Designing a minibinder against MsrB, mutation by mutation

The target is peptide methionine sulfoxide reductase MsrB from Herminiimonas arsenicoxydans, an enzyme that repairs oxidized methionine.

Target sequence: MTEKVIKTDAEWRAMLDDEEYDVTRHAATEAPFSGRYWDHHEHGIYTCVCCNTPLFASDAKFDSGCGWPSYFTALNPDNVKEKIDRAYGMIRTEVICNVCDAHLGHVFNDGPPPTGLRYCINSASLRFDATPDLNES

The starting binder, 77 residues long: RREEYETFARLQARYVAEEDFPAAKELYRRYAERFHRYGEHGLDFLYSSFRAHRGDPELREVYRELHRERPERFPPP

Predicted starting complex, target first:
Amino acid sequence: MTEKVIKTDAEWRAMLDDEEYDVTRHAATEAPFSGRYWDHHEHGIYTCVCCNTPLFASDAKFDSGCGWPSYFTALNPDNVKEKIDRAYGMIRTEVICNVCDAHLGHVFNDGPPPTGLRYCINSASLRFDATPDLNES
Amino acid sequence: RREEYETFARLQARYVAEEDFPAAKELYRRYAERFHRYGEHGLDFLYSSFRAHRGDPELREVYRELHRERPERFPPP
């Protein structure tokens, strides 16, 4: 059973900057080409900015050209949940952190092999844990 | 198509900051056909770029007008 992280709105506001809070708690969208990870290529794990749950690996990251970080699969499918929203003229699937309910972004079926999926994620919903550099040992 | 997305994003941000909403409207019209050629990827980019600025009430009204004119190019706000 996945243990949830539950905090009050005041607690979230205290730990998140304004953009992180707006994106994760109120489903805002960061501007394209503005975030910290759309052109980021280091090896490591992208974690939820709110609860530090590992969400995506750099090995799944690809350049979609669209100005947001993009992944062809989640690191662990149990750590994300999907919510289908059928708005007029569009069908989109929201991607949410399954531990703390943070809004992350959306997933589309126009991605590359092997999955055909494009998880289009707000940088403001993520932090990055780099793989340690062996040359520093 | 990356260059087209970058150009659109730069001009959108500039026109919104300058409050030049006639120019923003024309930018959306001009790029809608290009983005339509890219399928769902282009449509999602256009809509998500608008959402990043939807807190601006004048841009929201421009987008509503565009949606009414061409609903197949501009999803509901």

The site is built mostly from loops and strands. The target offers nonpolar surface at Pro32, Phe33, Cys66, Trp68, Tyr88, Met90 and Phe108, and charges at Arg92, Asp110 and Arg118. The binder meets it mainly with its first and third helices. All structures and binding effects here are computed estimates that would need confirming in the lab.

In the starting binder, Glu40 sits near the target's like-charged Asp110, His41 touches Cys66 and Arg118, Leu43 grazes Met90, and Ser49 rests on Pro32. Would E40Y, H41V, L43M and S49M together hurt its grip? Yes, predicted binding is far weaker. The variant has no reliable placement on the target, so its contacts cannot tell us which of these third-helix mutations is responsible.

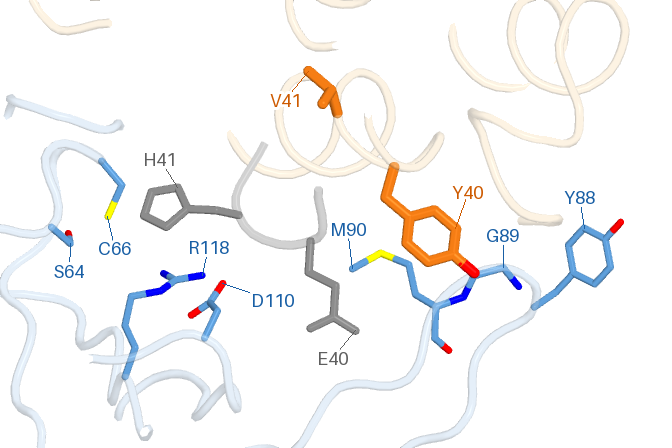
H41V and E40Y, laid onto the earlier design's pose near the target's Cys66, Asp110 and Arg118, with old side chains gray, new ones orange and target residues blue. Throughout, dashed lines are the polar contacts of just the one model drawn; a bond that most other predictions lack is treated as absent in the text.

Would a design with E6R, L43R and R73L outcompete the running best? The binder's Glu6 touches the target's Phe33, Leu43 only brushes Met90, and Arg73 has no steady contact. Yes, it is predicted to win, and all three mutations carry forward. Arg6 reaches the target's Trp38 as well as Phe33, Arg43 settles against Met90, and Leu73 stays uninvolved. Arginine's long side chain may cover these surfaces better, though no mutation can be credited individually.

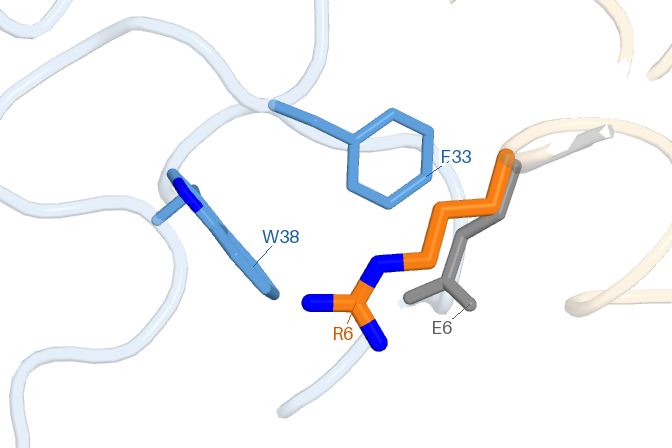
E6R beside the target's Phe33 and Trp38.

The binder's Arg2, in the first helix, forms a salt bridge with the target's Asp63 and touches Gly65. What's the binding outcome of R2E? A predicted improvement, and this becomes the running best. Glu2 lies against the target's Phe33 and Gly65, while the salt bridge disappears, as does the contact between binder Arg6 and target Trp38. The contacts don't readily explain the gain.

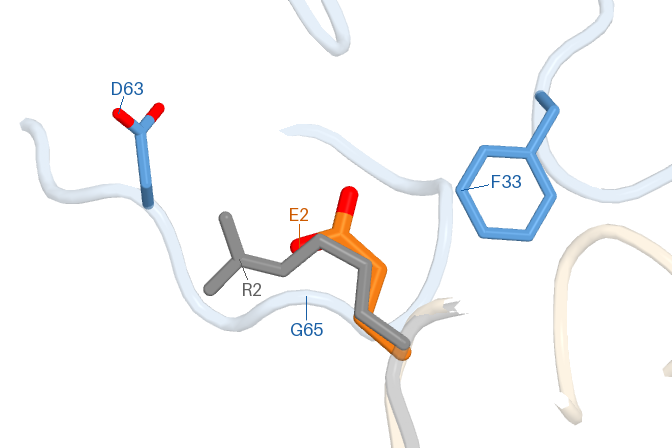
R2E with the target's Phe33, Asp63 and Gly65.

Ser48, in the binder's third helix, sits against the target's Trp68. Is S48G expected to enhance or reduce affinity? It is expected to reduce it sharply. Gly48 hardly reaches Trp68 or Thr29, and the binder's Glu40 and Arg43 both let go of the target's Met90. Glycine probably leaves a gap and loosens the helix, which new polar contacts elsewhere do not offset.

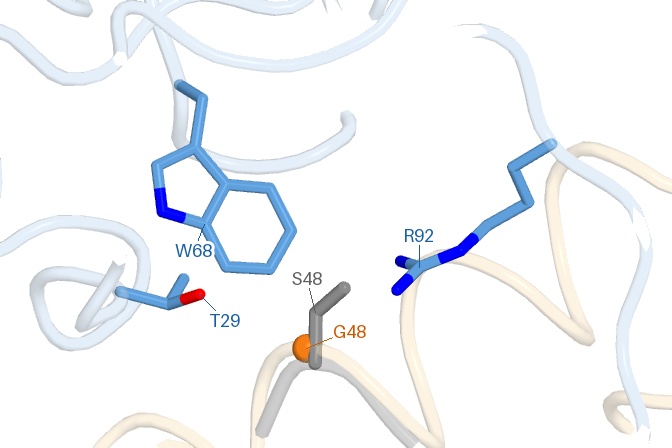
S48G near the target's Thr29, Trp68 and Arg92.

How does A9G alter the interaction, given that the binder's Ala9 rests on the target's Phe33? The modelled interaction is diminished. Gly9 loses Phe33 and only skims Pro32. Even a single methyl group appears useful here, both for covering the aromatic ring and for keeping the first helix in shape.

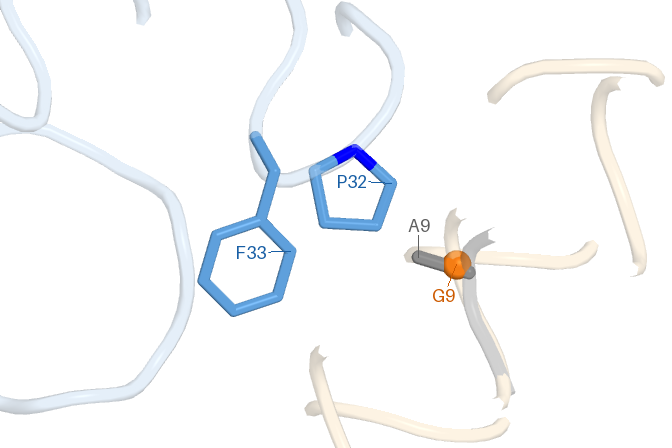
A9G beside the target's Pro32 and Phe33.

The binder's Tyr47 lies against the target's Tyr88 and Met90. Would Y47M hurt the binder's grip? Yes, predicted binding weakens greatly. Met47 touches the same two residues, but the binder's Glu40 and Arg43 lose Met90. A flexible chain may support this patch less well than tyrosine's flat ring and hydroxyl.

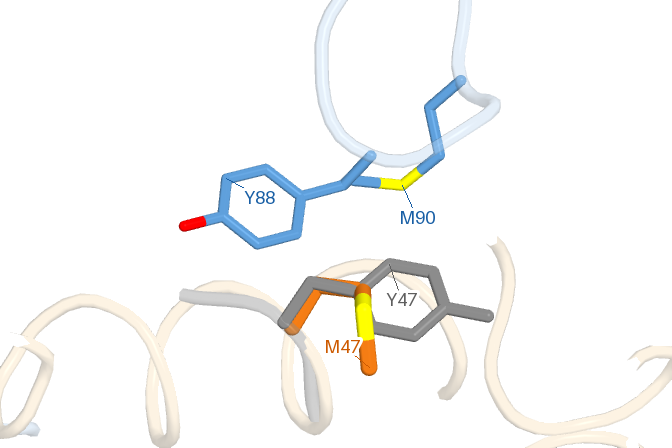
Y47M with the target's Tyr88 and Met90.

In the running best, Glu40 touches the target's Met90 and Phe108, Ser48 meets Trp68, and Arg51 hydrogen-bonds to Thr29 and the backbone of Ala27. Would E40P, S48G and R51D together outcompete it? No, this design is predicted to lose. Pro40 and Gly48 make only glancing contacts, while Asp51 hydrogen-bonds to the target's Tyr88. The loss is milder than with S48G alone, so one or both of the other mutations may partly compensate.

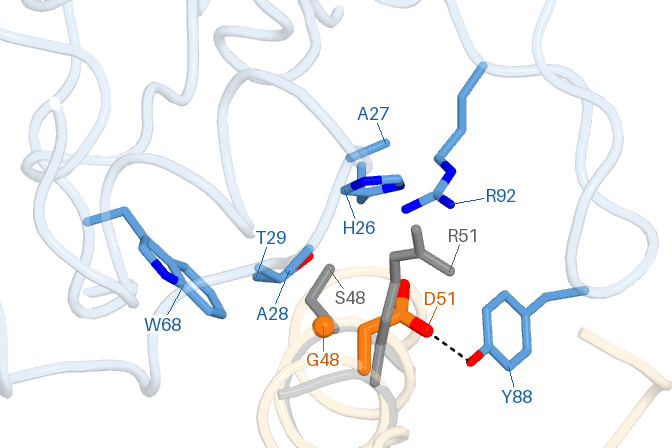
R51D and S48G among the target's Ala27, Thr29, Trp68 and Tyr88.

What's the binding outcome of E2R, E40L, H41E and R64A? The binder's Glu2 touches the target's Phe33 and Gly65, Glu40 meets Met90 and Phe108 near Asp110, His41 meets Cys66 and Arg118, and Arg64 has no steady partner. The prediction is a large reduction. Leu40 keeps both nonpolar contacts and removes a like-charge pairing, but Arg2 loses Phe33 and Glu41 loses Arg118. Undoing the helpful R2E probably contributes, though the effects cannot be separated.

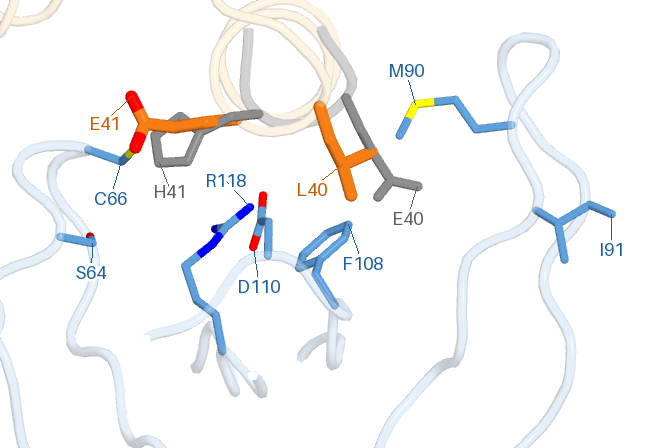
H41E and E40L near the target's Cys66, Met90, Phe108, Asp110 and Arg118.

Is the combination of E2Q, E40R, Y47F and H53R expected to enhance or reduce affinity? The binder's Glu2 and Glu40 start as just described, Tyr47 covers the target's Tyr88 and Met90, and His53 grazes Ala31. A steep reduction is expected. Gln2 loses Phe33, Arg40 loses Met90 without forming a salt bridge to Asp110, and Arg53 has no steady contact. Phe47 keeps its partners, although the binder's Phe50 leaves Tyr88. Several small losses may be adding up.

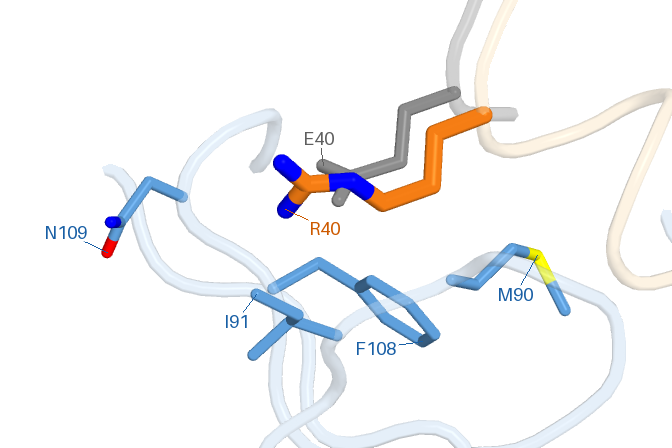
E40R near the target's Met90 and Phe108.

The binder's Glu2 and Ala9 both touch the target's Phe33, Ser48 touches Trp68, and Ala52 touches Ala31. How do E2D, A9G, S48F and A52S alter the interaction? It is greatly diminished in the prediction. Phe48 reaches the target's Thr29, Trp68, Arg92, His106 and Phe108, and Ser52 adds Thr29 and Glu30, but Asp2 and Gly9 scarcely make contact. The bulky ring may prop the helix away, since the binder's Glu40 loses Phe108 and Arg43 loses Met90. A9G also carries its own cost.

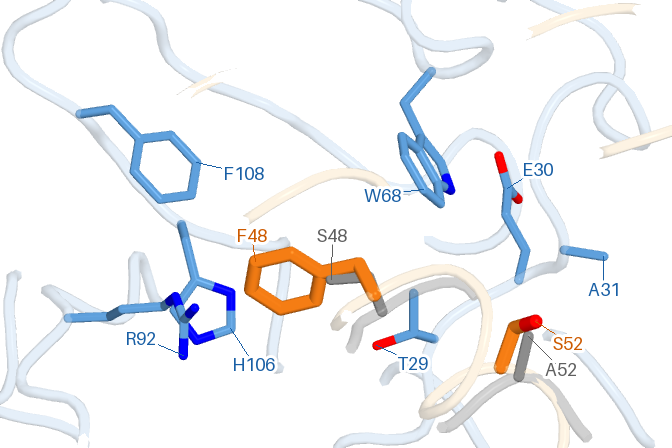
S48F and A52S among the target's Thr29, Ala31, Trp68, Arg92 and Phe108.

Phe45, in the binder's third helix, nestles among the target's Pro32, Phe33, Cys66 and Trp68. Would F45E hurt the binder's grip? Yes, severely, by prediction. No dependable arrangement of the complex emerges. The likely reason is that glutamate removes the ring and brings a charge into a nonpolar pocket, where shedding water is costly.

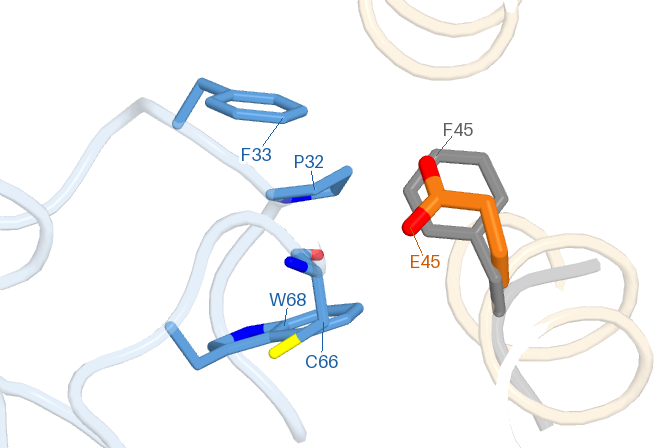
F45E at the target's Pro32, Phe33, Cys66 and Trp68.

Would a design with A13R, H36V, H41Q and R51D outcompete the running best? The binder's Ala13 and His36 have no steady contacts, His41 touches the target's Cys66 and Arg118, and Arg51 bonds to Ala27 and Thr29. Yes, it is predicted to come out ahead, and all four mutations carry forward. Asp51 hydrogen-bonds to both Thr29 and Tyr88 on the target, Gln41 keeps Cys66, Arg13 brushes Ser34, and Val36 makes no steady contact. Bridging two target loops is a plausible benefit, but R51D also appeared in a losing design and is not isolated here.

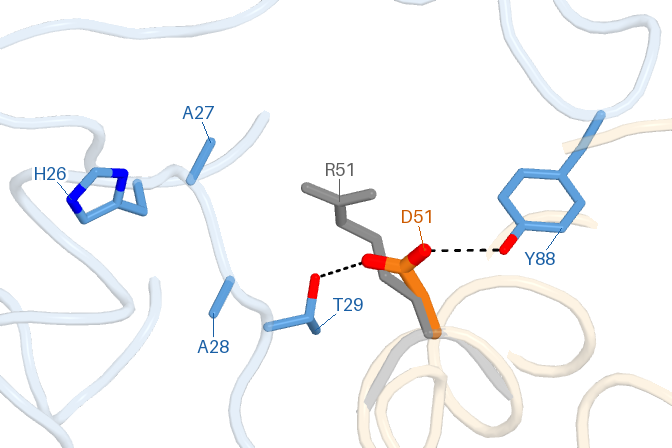
R51D with the target's Ala27, Thr29 and Tyr88.

In this new running best, Phe45 still touches the target's Pro32, Phe33, Cys66 and Trp68. What's the binding outcome of F45V? A large predicted reduction. Val45 keeps only Cys66 and Trp68, and the binder's Asp51 loses its hydrogen bond to Thr29. Being nonpolar is apparently not enough: valine is probably too short to span the pocket, and it suits a helix less well.

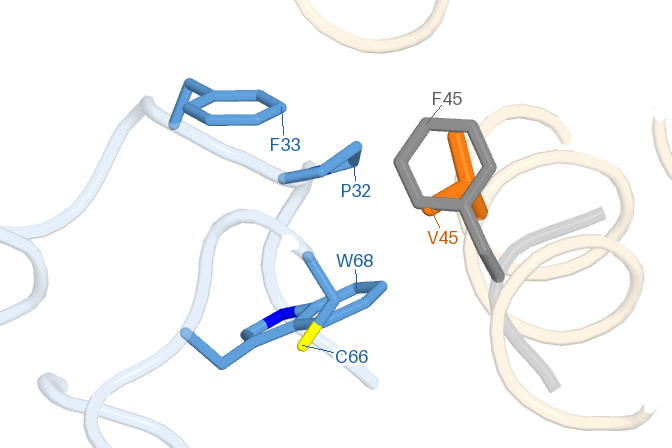
F45V beside the target's Pro32, Phe33, Cys66 and Trp68.

The binder's Arg1 and Tyr38 have no steady target contacts, while Phe45 occupies its usual pocket. Are R1N, Y38Q and F45V together expected to enhance or reduce affinity? They are expected to reduce it greatly. Asn1 and Gln38 find no partners, and Val45 again misses the target's Pro32 and Phe33. F45V alone is enough to account for a drop like this.

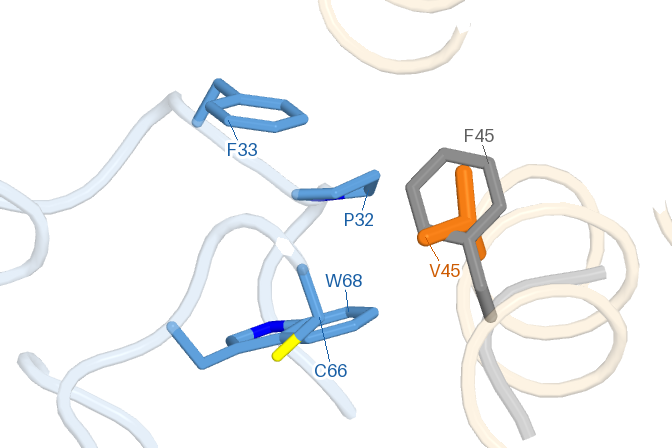
F45V in the triple mutant, with the target's Pro32, Phe33, Cys66 and Trp68.

The binder's Asp44 forms a salt bridge with the target's Arg92 and touches Phe108. How does D44R alter the interaction? The modelled interaction is much diminished. Arg44 keeps Phe108, adds Met90 and makes a salt bridge with Asp110, but it gives up Arg92 and sits close to the target's Arg118. With two target arginines nearby, this spot seems to call for a negative charge.

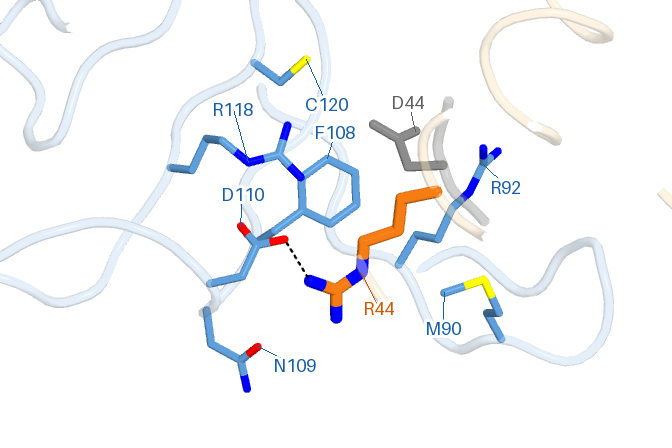
D44R among the target's Arg92, Phe108, Asp110 and Arg118.

Would E2T, R54K and Y63F hurt the binder's grip? Its Glu2 now touches the target's Gly65, Arg54 skims His26, Ala27 and Ala28, and Tyr63, in the fourth helix, leans on Tyr88. Yes, predicted binding falls steeply. Thr2 keeps Gly65 and Lys54 just reaches Tyr88, but Phe63 loses its contact, and the binder's Pro76 loses a backbone hydrogen bond to Tyr88. A looser hold on that target loop may be the cause, though no single mutation can be blamed.

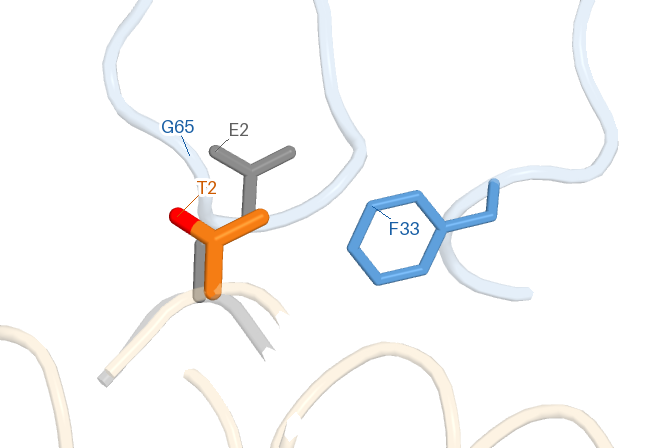
E2T near the target's Phe33 and Gly65.

The binder's Ala9 touches the target's Phe33, Tyr47 covers Tyr88 and Met90, Arg54 skims the stretch from His26 to Ala28, and Pro77 rests on Tyr88. Would A9M, Y47F, R54M and P77V outcompete the running best? No, they are predicted to lose by a wide margin. Met9 adds Pro32, Phe47 keeps its partners, Met54 grazes Tyr88, and Val77 gains a backbone hydrogen bond to it. However, the binder's Phe50 leaves Tyr88 and Asp51 stops bonding to Thr29. Phe50 slipped in the other Y47F design too, which hints at a role for the hydroxyl without establishing one.

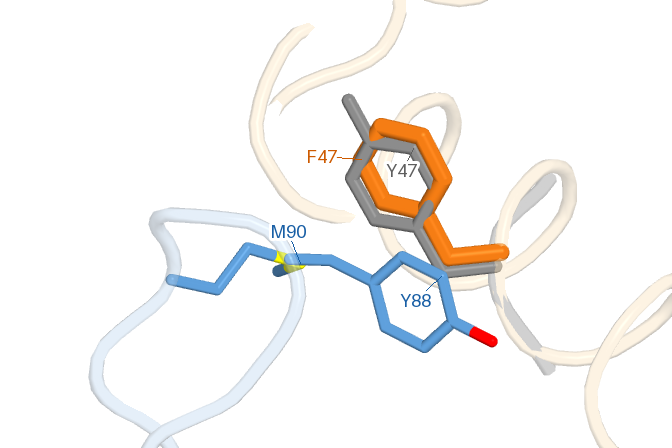
Y47F beside the target's Tyr88 and Met90.

The best design overall carries R2E, E6R, A13R, H36V, H41Q, L43R, R51D and R73L. It is predicted to bind far better than the starting design, with a confidently modelled interface.

Final sequence: REEEYRTFARLQRRYVAEEDFPAAKELYRRYAERFVRYGEQGRDFLYSSFDAHRGDPELREVYRELHRERPELFPPP

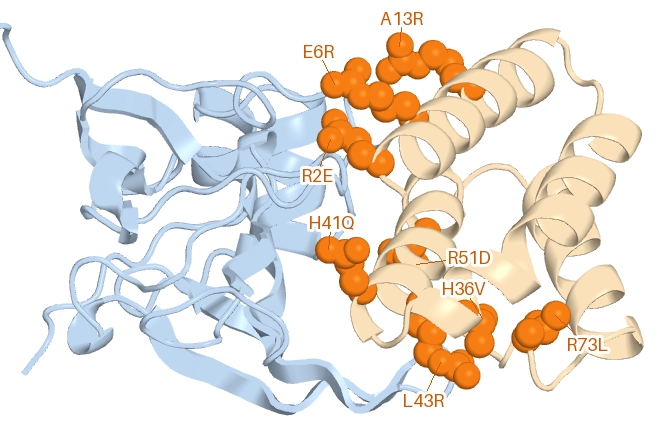
The final complex, with the target pale blue, the binder pale orange and the side chains that differ from the start as orange spheres.

So what does this target want? The predictions favor a third helix anchored by a large aromatic side chain at binder position 45, against the target's Pro32, Phe33, Cys66 and Trp68. They also favor an acid at 44 facing the target's Arg92, tyrosine at 47 over Tyr88 and Met90, and a small side chain such as serine at 48 against Trp68. In the first helix, they prefer glutamate to arginine at 2 and alanine to glycine at 9.

With less certainty, because these arrived in groups, the predictions favor arginine at binder positions 6 and 43, glutamine at 41, and aspartate at 51 linking the target's Thr29 and Tyr88. The binder's Phe50, Tyr63 and proline tail, which gather around Tyr88, also look worth keeping.

They disfavor glycine at binder positions 9 and 48, a charged or small residue at 45, a positive charge at 44, methionine at 47, and possibly a bulky ring at 48. Removing the acid at 40 never features in an improved design, despite its closeness to the target's Asp110, although that change is never tested alone.